A surface made largely of oily side chains offers a binder plenty to bury but few cues for where to sit. That is the problem at this site on a bacterial DUF3718 domain-containing protein, where hydrophobic helix and strand faces lie beside polar loops. The binder is a nanobody, numbered sequentially along its chain, as is the target. Nothing here is measured in a lab: the structures and the effect of every edit are computed.

Target: MKVILFLVISGISNGSDEAFNYQLQKEYTDTKECVQASIIMRKVLRAEDNLQARETDVFAHCEISKEGLNAEEYSQESNKIRRLEKFYTTTKW

Starting nanobody: EVQLVESGGGLVQAGGSLRLSCVASGITFSLKIMAWYRQPPGNERDWVATIIGGIIRYADSVKGRFTVSRDNAKNTLYLQMNSLEPEDTATYYCWDIWNLIWGQGTLVTVSS

Predicted complex (target, then binder):
């Protein structure tokens, strides 16, 4: 089973006033690991303005691949992603 | 497999400077998404700086005193610490956020 972490970091460089858009993907075989990574990245990379960039935004999300899954399996795994995201986002550590 | 090793910690007098190194091994190091954290004795880890490609953000407590740099040829991330104060005493960690791998830490002690 293949789960893809998508990460997009965007903003405007304070020095050049140029927009940037930094996009990365990483494969996981474990849905829980992907979701944990996405939440950690959002929390750590969440924009706080500094002298080097402004208007930063961080998108991090896991997407399940349909390959090798029937419709029910895909739906179950997609719902697992949503449950895990809610759990880790609302749970204080 | 990715491993991070910090070095350069030690004892320094207040007002002094230290340069910490974080050497990455087991991968092609590209400084994708990295951070420096520190843990004062008996306290929680505190954020120091985040490096996203060419964009660096600093905690307010270290702005103007600390500088992050990199040497891609050596797969090394640096933390230059100037004007050190006793409050900077901590174990300093580098963190590869993309791979979710921490270094082992290097102790910095600032005496008054």

At the start, the binder's CDR1 and CDR2 lie against the target's strands, while CDR3 spans strand and helix. Each mutant is made from, and compared with, the best design so far, which I call the template.

The first mutant changes Gly53 to Ile and Ile55 to Asp in CDR2, and predicted affinity is higher. Gly53 only grazes the target's Tyr22, whereas isoleucine packs against it. Asp55 keeps its predecessor's contact with the target's Phe20 and adds hydrogen bonds to Ser13 and the Asn14 backbone. Either edit could be responsible, and both enter the template.

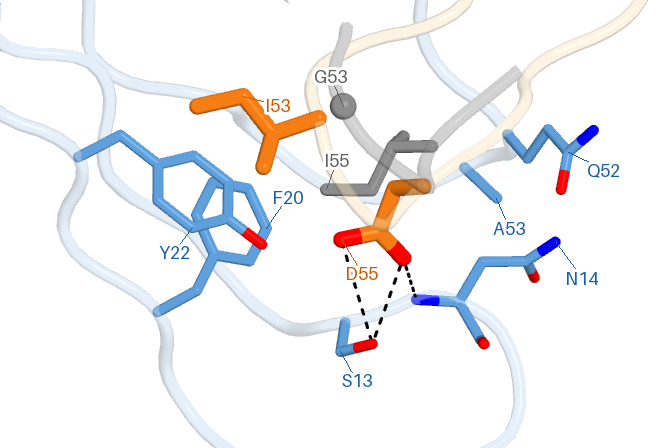
Gly53 to Ile and Ile55 to Asp near the target's Ser13, Asn14, Phe20 and Tyr22, with old side chains gray, new ones orange and target residues blue. The close-ups each come from a single predicted structure, whose polar contacts are dashed; the discussion ignores those that don't recur across predictions.

Arg57 to Gln, also in CDR2, makes the modelled interaction far weaker. Arginine lies against the target's Gln52, but the mutant cannot be placed with confidence. Perhaps glutamine has neither arginine's reach nor enough hydrocarbon to compensate.

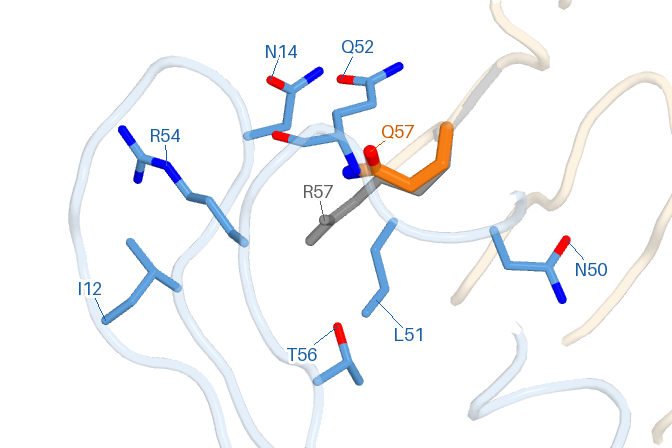
Arg57 to Gln, overlaid on the template's pose, near the target's Asn50, Gln52 and Arg54.

Arg57 to Leu comes out ahead in the prediction. Leucine trades the target's Gln52 for Ser13 and Phe20, an aromatic ring that plausibly suits an aliphatic neighbour. The binder's Ile52 also reaches Phe20, and Asp55 hydrogen-bonds to the target's Tyr22, though Lys32 and Trp98 each give up a contact. Leu57 joins the template.

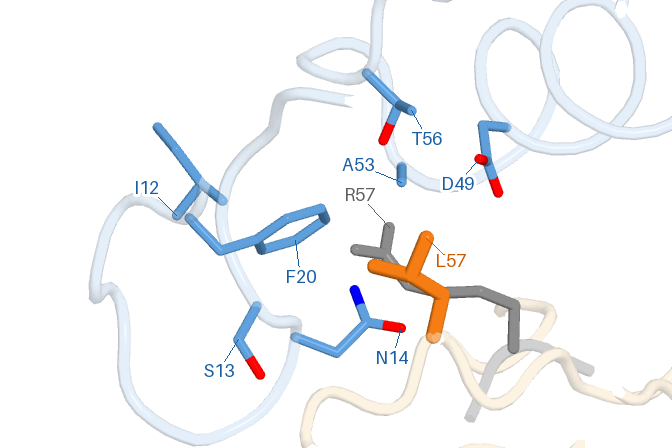
Arg57 to Leu beside the target's Ser13 and Phe20.

With Ile53 to Gly and Asp55 to Asn, predicted affinity is lower. Glycine forfeits the packing on the target's Tyr22 and Leu24. Asparagine still touches its Phe20, but the hydrogen bonds to Tyr22 from binder positions 54 and 55 both go. The loop seems to loosen its hold on that tyrosine.

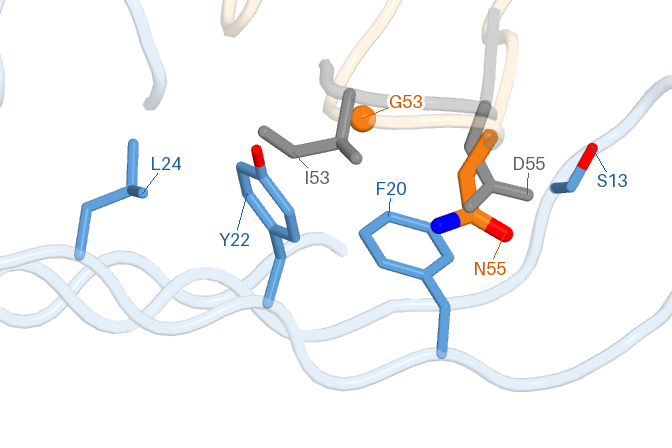
Ile53 to Gly and Asp55 to Asn with the target's Phe20, Tyr22 and Leu24.

Leu57 to Phe, paired with Trp98 to Pro in CDR3, falls far behind in the prediction. No reliable pose emerges. In the template, Trp98 covers the target's Leu7, Leu24, Gln25 and Lys26, and its backbone hydrogen-bonds to Lys26. Proline lacks both the broad ring and a backbone NH, although phenylalanine could also crowd the target's Phe20.

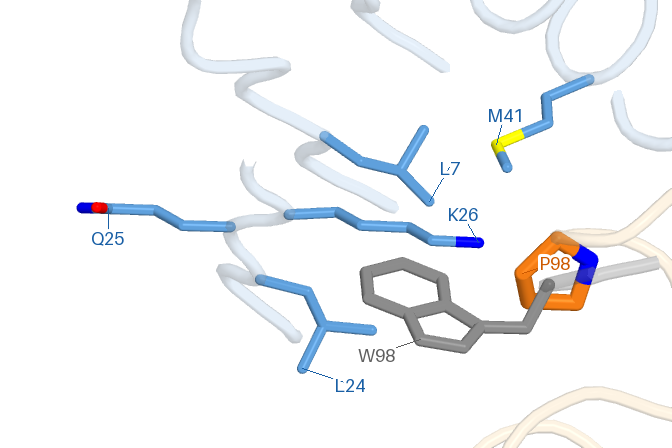
Trp98 to Pro, overlaid on the template's pose, with the target's Leu7, Leu24, Gln25 and Lys26.

The modelled interaction gets much weaker with Ile97 to Tyr. This CDR3 isoleucine rests on Val44 and Leu45 of the target's helix, and the mutant has no dependable placement. A long ring with a polar tip probably fits badly where a compact, branched side chain sat.

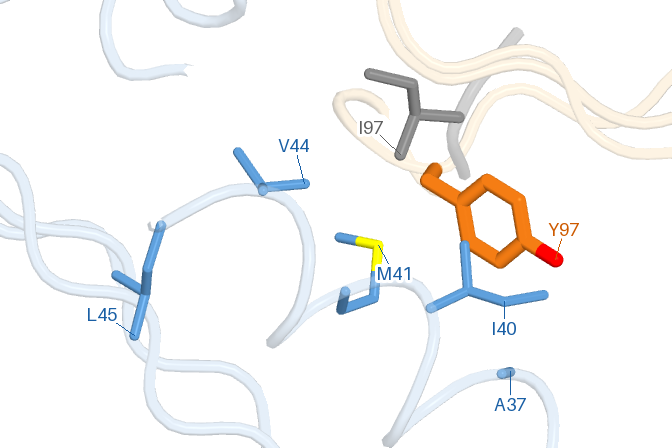
Ile97 to Tyr by the target's Met41, Val44 and Leu45.

Combining Trp98 to Gln with Asn99 to Asp lowers predicted affinity sharply. The binding geometry becomes uncertain. Glutamine cannot match the indole's hydrophobic area, and aspartate replaces the amide that hydrogen-bonds to the target's Lys26. Whatever attraction an acid might offer that lysine, it does not rescue the pair.

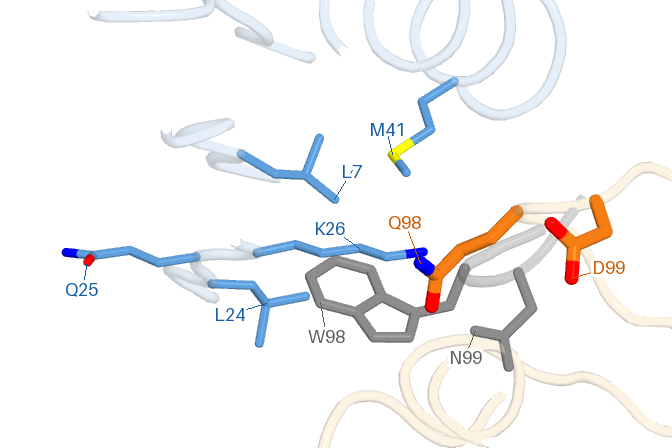
Trp98 to Gln and Asn99 to Asp near the target's Leu7, Leu24 and Lys26.

Asn99 to Ser on its own leaves the modelled interaction far weaker. Serine finds no lasting partner in place of the target's Lys26, the nanobody shifts, and its Gly54 loses the backbone hydrogen bond to the target's Tyr22. I infer that asparagine's reach helps keep the whole interface in register.

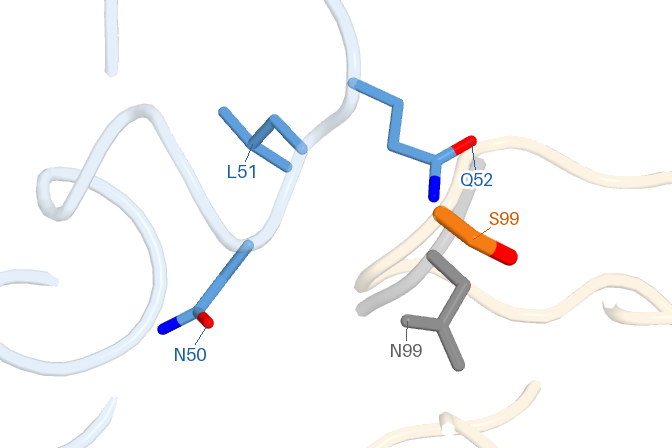
Asn99 to Ser, with the template overlaid on the mutant's pose, and the target's Asn50, Leu51 and Gln52.

Back in CDR2, Leu57 to Glu with Tyr58 to Asn comes out far behind in the prediction. There is no trustworthy pose to inspect. Glutamate would put a charge where leucine meets the target's Phe20, which seems costly. Tyr58 binds the target's Asn14 through its backbone, as asparagine could in principle, but the two edits cannot be separated.

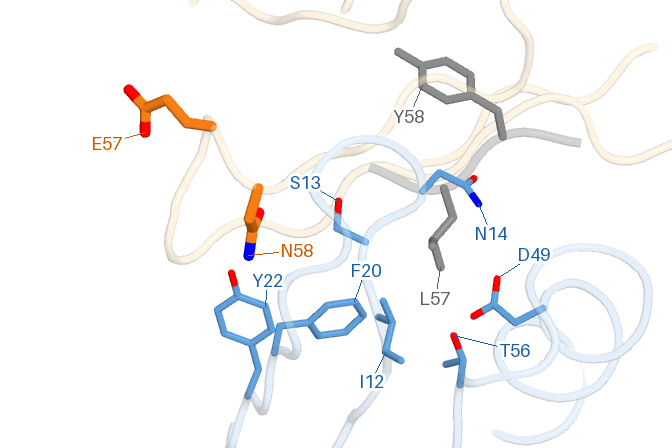
Leu57 to Glu and Tyr58 to Asn, overlaid on the template's pose, near the target's Ser13, Asn14 and Phe20.

For Ile52 to Lys, predicted affinity is lower. This CDR2 isoleucine nestles among the target's Ile9, Phe20 and Tyr22. Lysine instead forms a salt bridge with the target's Asp49, and in the shifted pose the binder's Asp55 abandons Phe20 and Tyr22 to pair with the target's Arg54. The new ion pairs apparently do not repay the lost packing and hydrogen bonds.

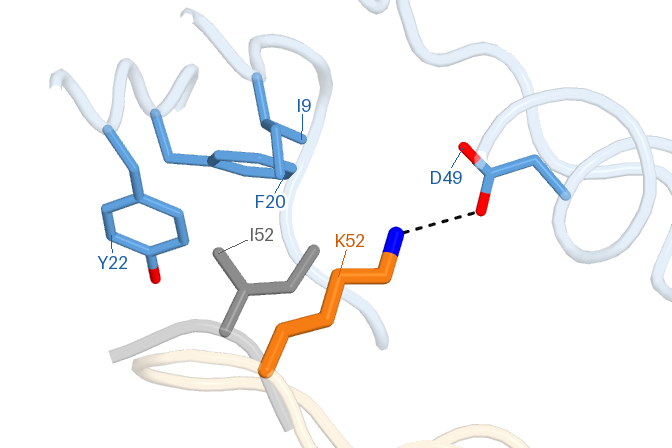
Ile52 to Lys among the target's Ile9, Phe20, Tyr22 and Asp49.

Asp55 to Asn together with Trp98 to Glu weakens the modelled interaction greatly. The complex has no well-defined arrangement. Both ends of the interface are disturbed: the carboxylate that binds the target's Tyr22 is gone, and an acid replaces the ring that covers its Leu7 and Leu24.

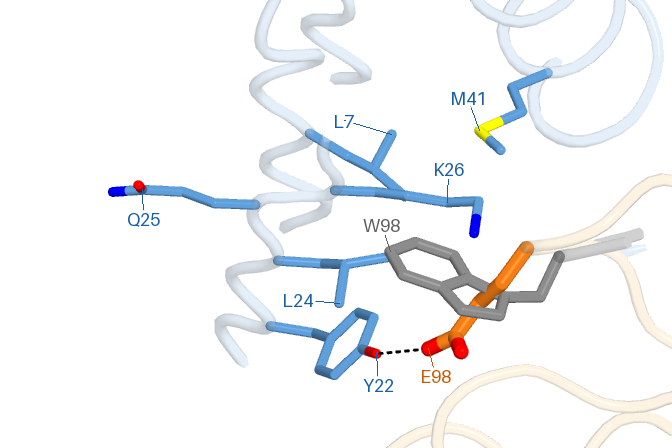
Trp98 to Glu with the target's Leu7, Leu24, Gln25 and Lys26.

With Ile52 to Trp and Ile97 to Trp, predicted affinity is much lower. The mutant has no convincing fit. Both isoleucines occupy hydrophobic spots, one by the target's Phe20 and Tyr22 and the other on its helix, so indoles may simply be too bulky at one or both.

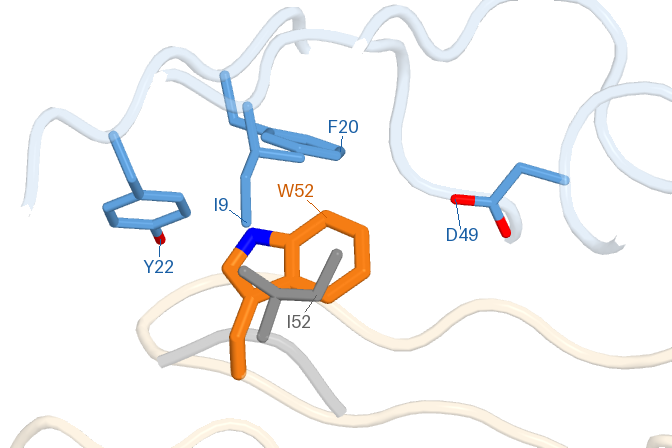
Ile52 to Trp, overlaid on the template's pose, with the target's Ile9, Phe20 and Tyr22.

Asp55 to Ser lands far behind in the prediction. Aspartate lies against the target's Phe20 and Tyr22 and hydrogen-bonds to the latter, while the serine mutant cannot be positioned reliably. A short, neutral hydroxyl is presumably a poor substitute for the carboxylate.

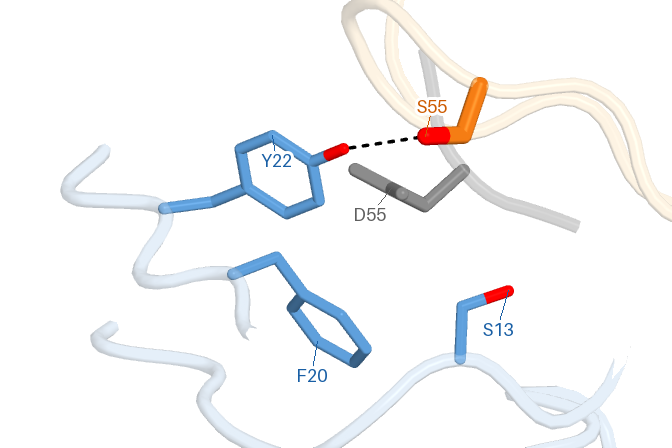
Asp55 to Ser beside the target's Ser13, Phe20 and Tyr22.

Ile56 to Tyr, in CDR2, leaves predicted affinity essentially unchanged. Isoleucine only brushes the target's Ser13 and Asn14. Tyrosine hydrogen-bonds to both, but through its main chain, so the ring itself seems to add little. The template keeps isoleucine.

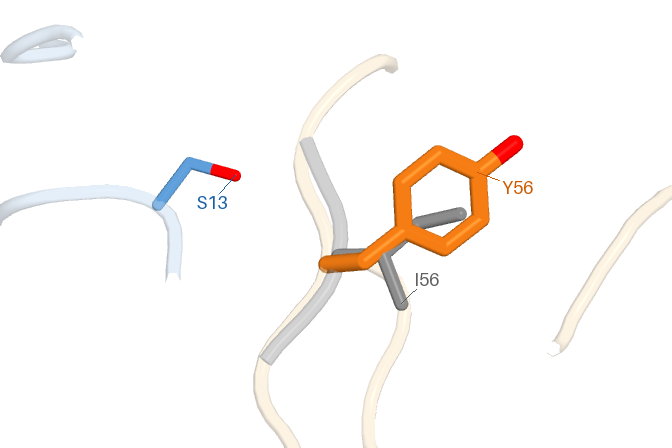
Ile56 to Tyr near the target's Ser13.

Ile53 to Gly with Ile56 to Thr comes out level in the prediction and is not adopted. Packing on the target's Tyr22 and Leu24 is lost at position 53, while threonine makes the same backbone bonds as tyrosine did, and the binder's Ile52 gains one to Tyr22. Gains may offset losses, or Ile53 may matter little, which would point to Asn55 as the problem in the earlier Gly53 mutant.

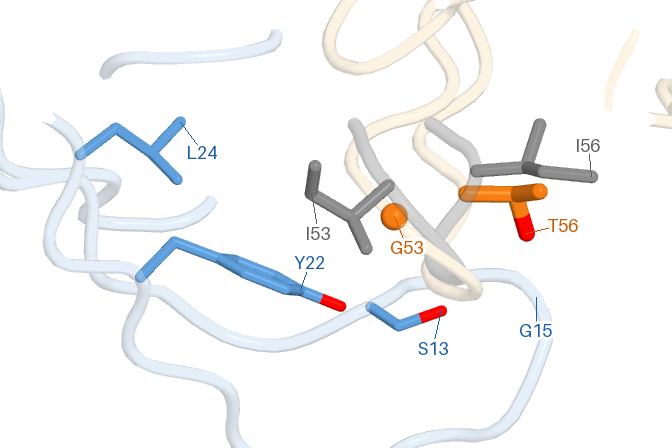
Ile53 to Gly and Ile56 to Thr with the target's Ser13, Gly15, Tyr22 and Leu24.

Trp95 to Tyr, at the base of CDR3, makes the modelled interaction stronger. Tryptophan touches the target's Ile40 and Val44, but tyrosine keeps only Val44, and the binder's Ile33 loses the target's Leu45. The contacts do not explain the gain, though a smaller ring might sit more easily against the helix. Tyr95 goes into the template.

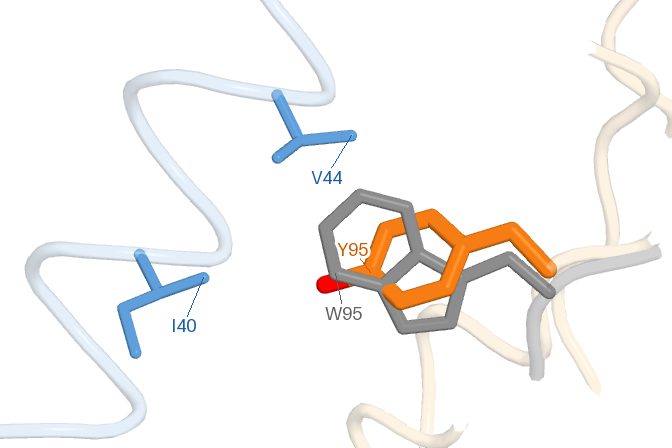
Trp95 to Tyr against the target's Ile40 and Val44.

Predicted affinity holds about steady with Gly54 to Tyr in CDR2. Either residue hydrogen-bonds to the target's Tyr22 through its backbone, and the added ring finds no partner. The template retains glycine.

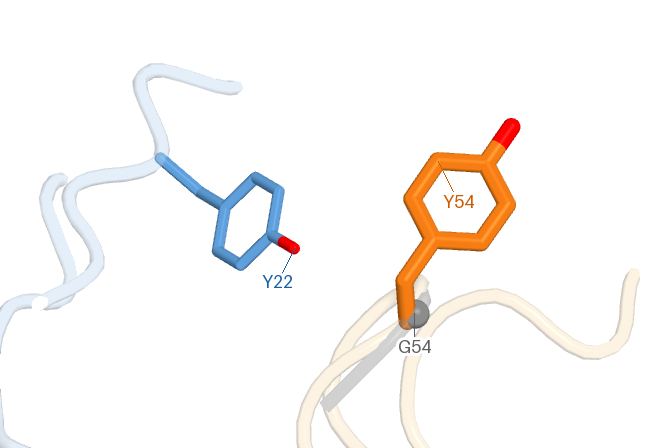
Gly54 to Tyr next to the target's Tyr22.

Ile56 to Pro makes the modelled interaction much weaker. The original side chain scarcely meets the target, yet the mutant has no credible pose. Since tyrosine and threonine are tolerated here, the likely trouble is the main chain: proline removes an NH and constrains the loop between the binder's Asp55 and Leu57.

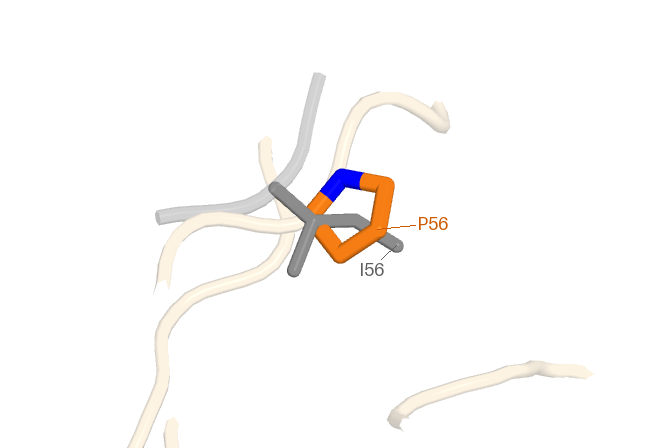
Ile56 to Pro, overlaid on the template's pose, with no target residue close enough to draw.

The best design overall carries Gly53 to Ile, Ile55 to Asp, Arg57 to Leu and Trp95 to Tyr. Its predicted affinity is far higher than at the start, and its interface is modelled with confidence.

Final nanobody: EVQLVESGGGLVQAGGSLRLSCVASGITFSLKIMAWYRQPPGNERDWVATIIIGDILYADSVKGRFTVSRDNAKNTLYLQMNSLEPEDTATYYCYDIWNLIWGQGTLVTVSS

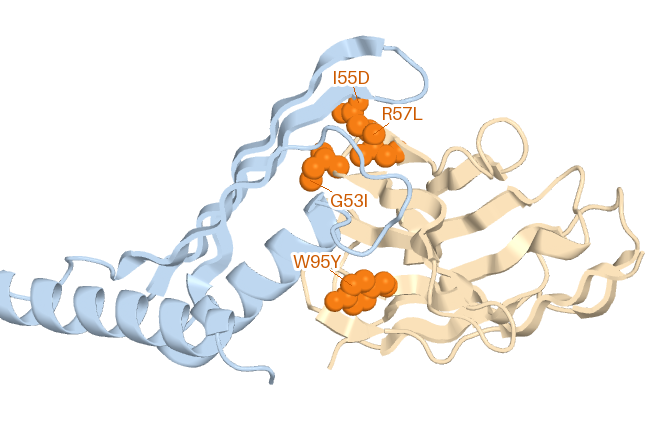
The final complex, with the target pale blue, the binder pale orange and side chains that differ from the start as orange spheres.

For this target, the predictions favor a binder that holds the strands and helix together. In CDR2, they favor medium-sized aliphatic residues at 52 and 57 against the target's Phe20, and aspartate at 55 to hydrogen-bond to its Tyr22. The case for Ile53 is less certain, and binder positions 54 and 56 appear to work mainly through their backbones.

In CDR3, they favor tyrosine at 95 and isoleucine at 97 on the target's Val44, with Leu100, never varied, further along the helix. Asn99 should stay to bind the target's Lys26, and probably so should Trp98, although it is only ever replaced alongside another edit. The things to avoid are charged or polar substitutes in the hydrophobic contacts, large rings at 97, serine at 55 or 99, and proline at 56.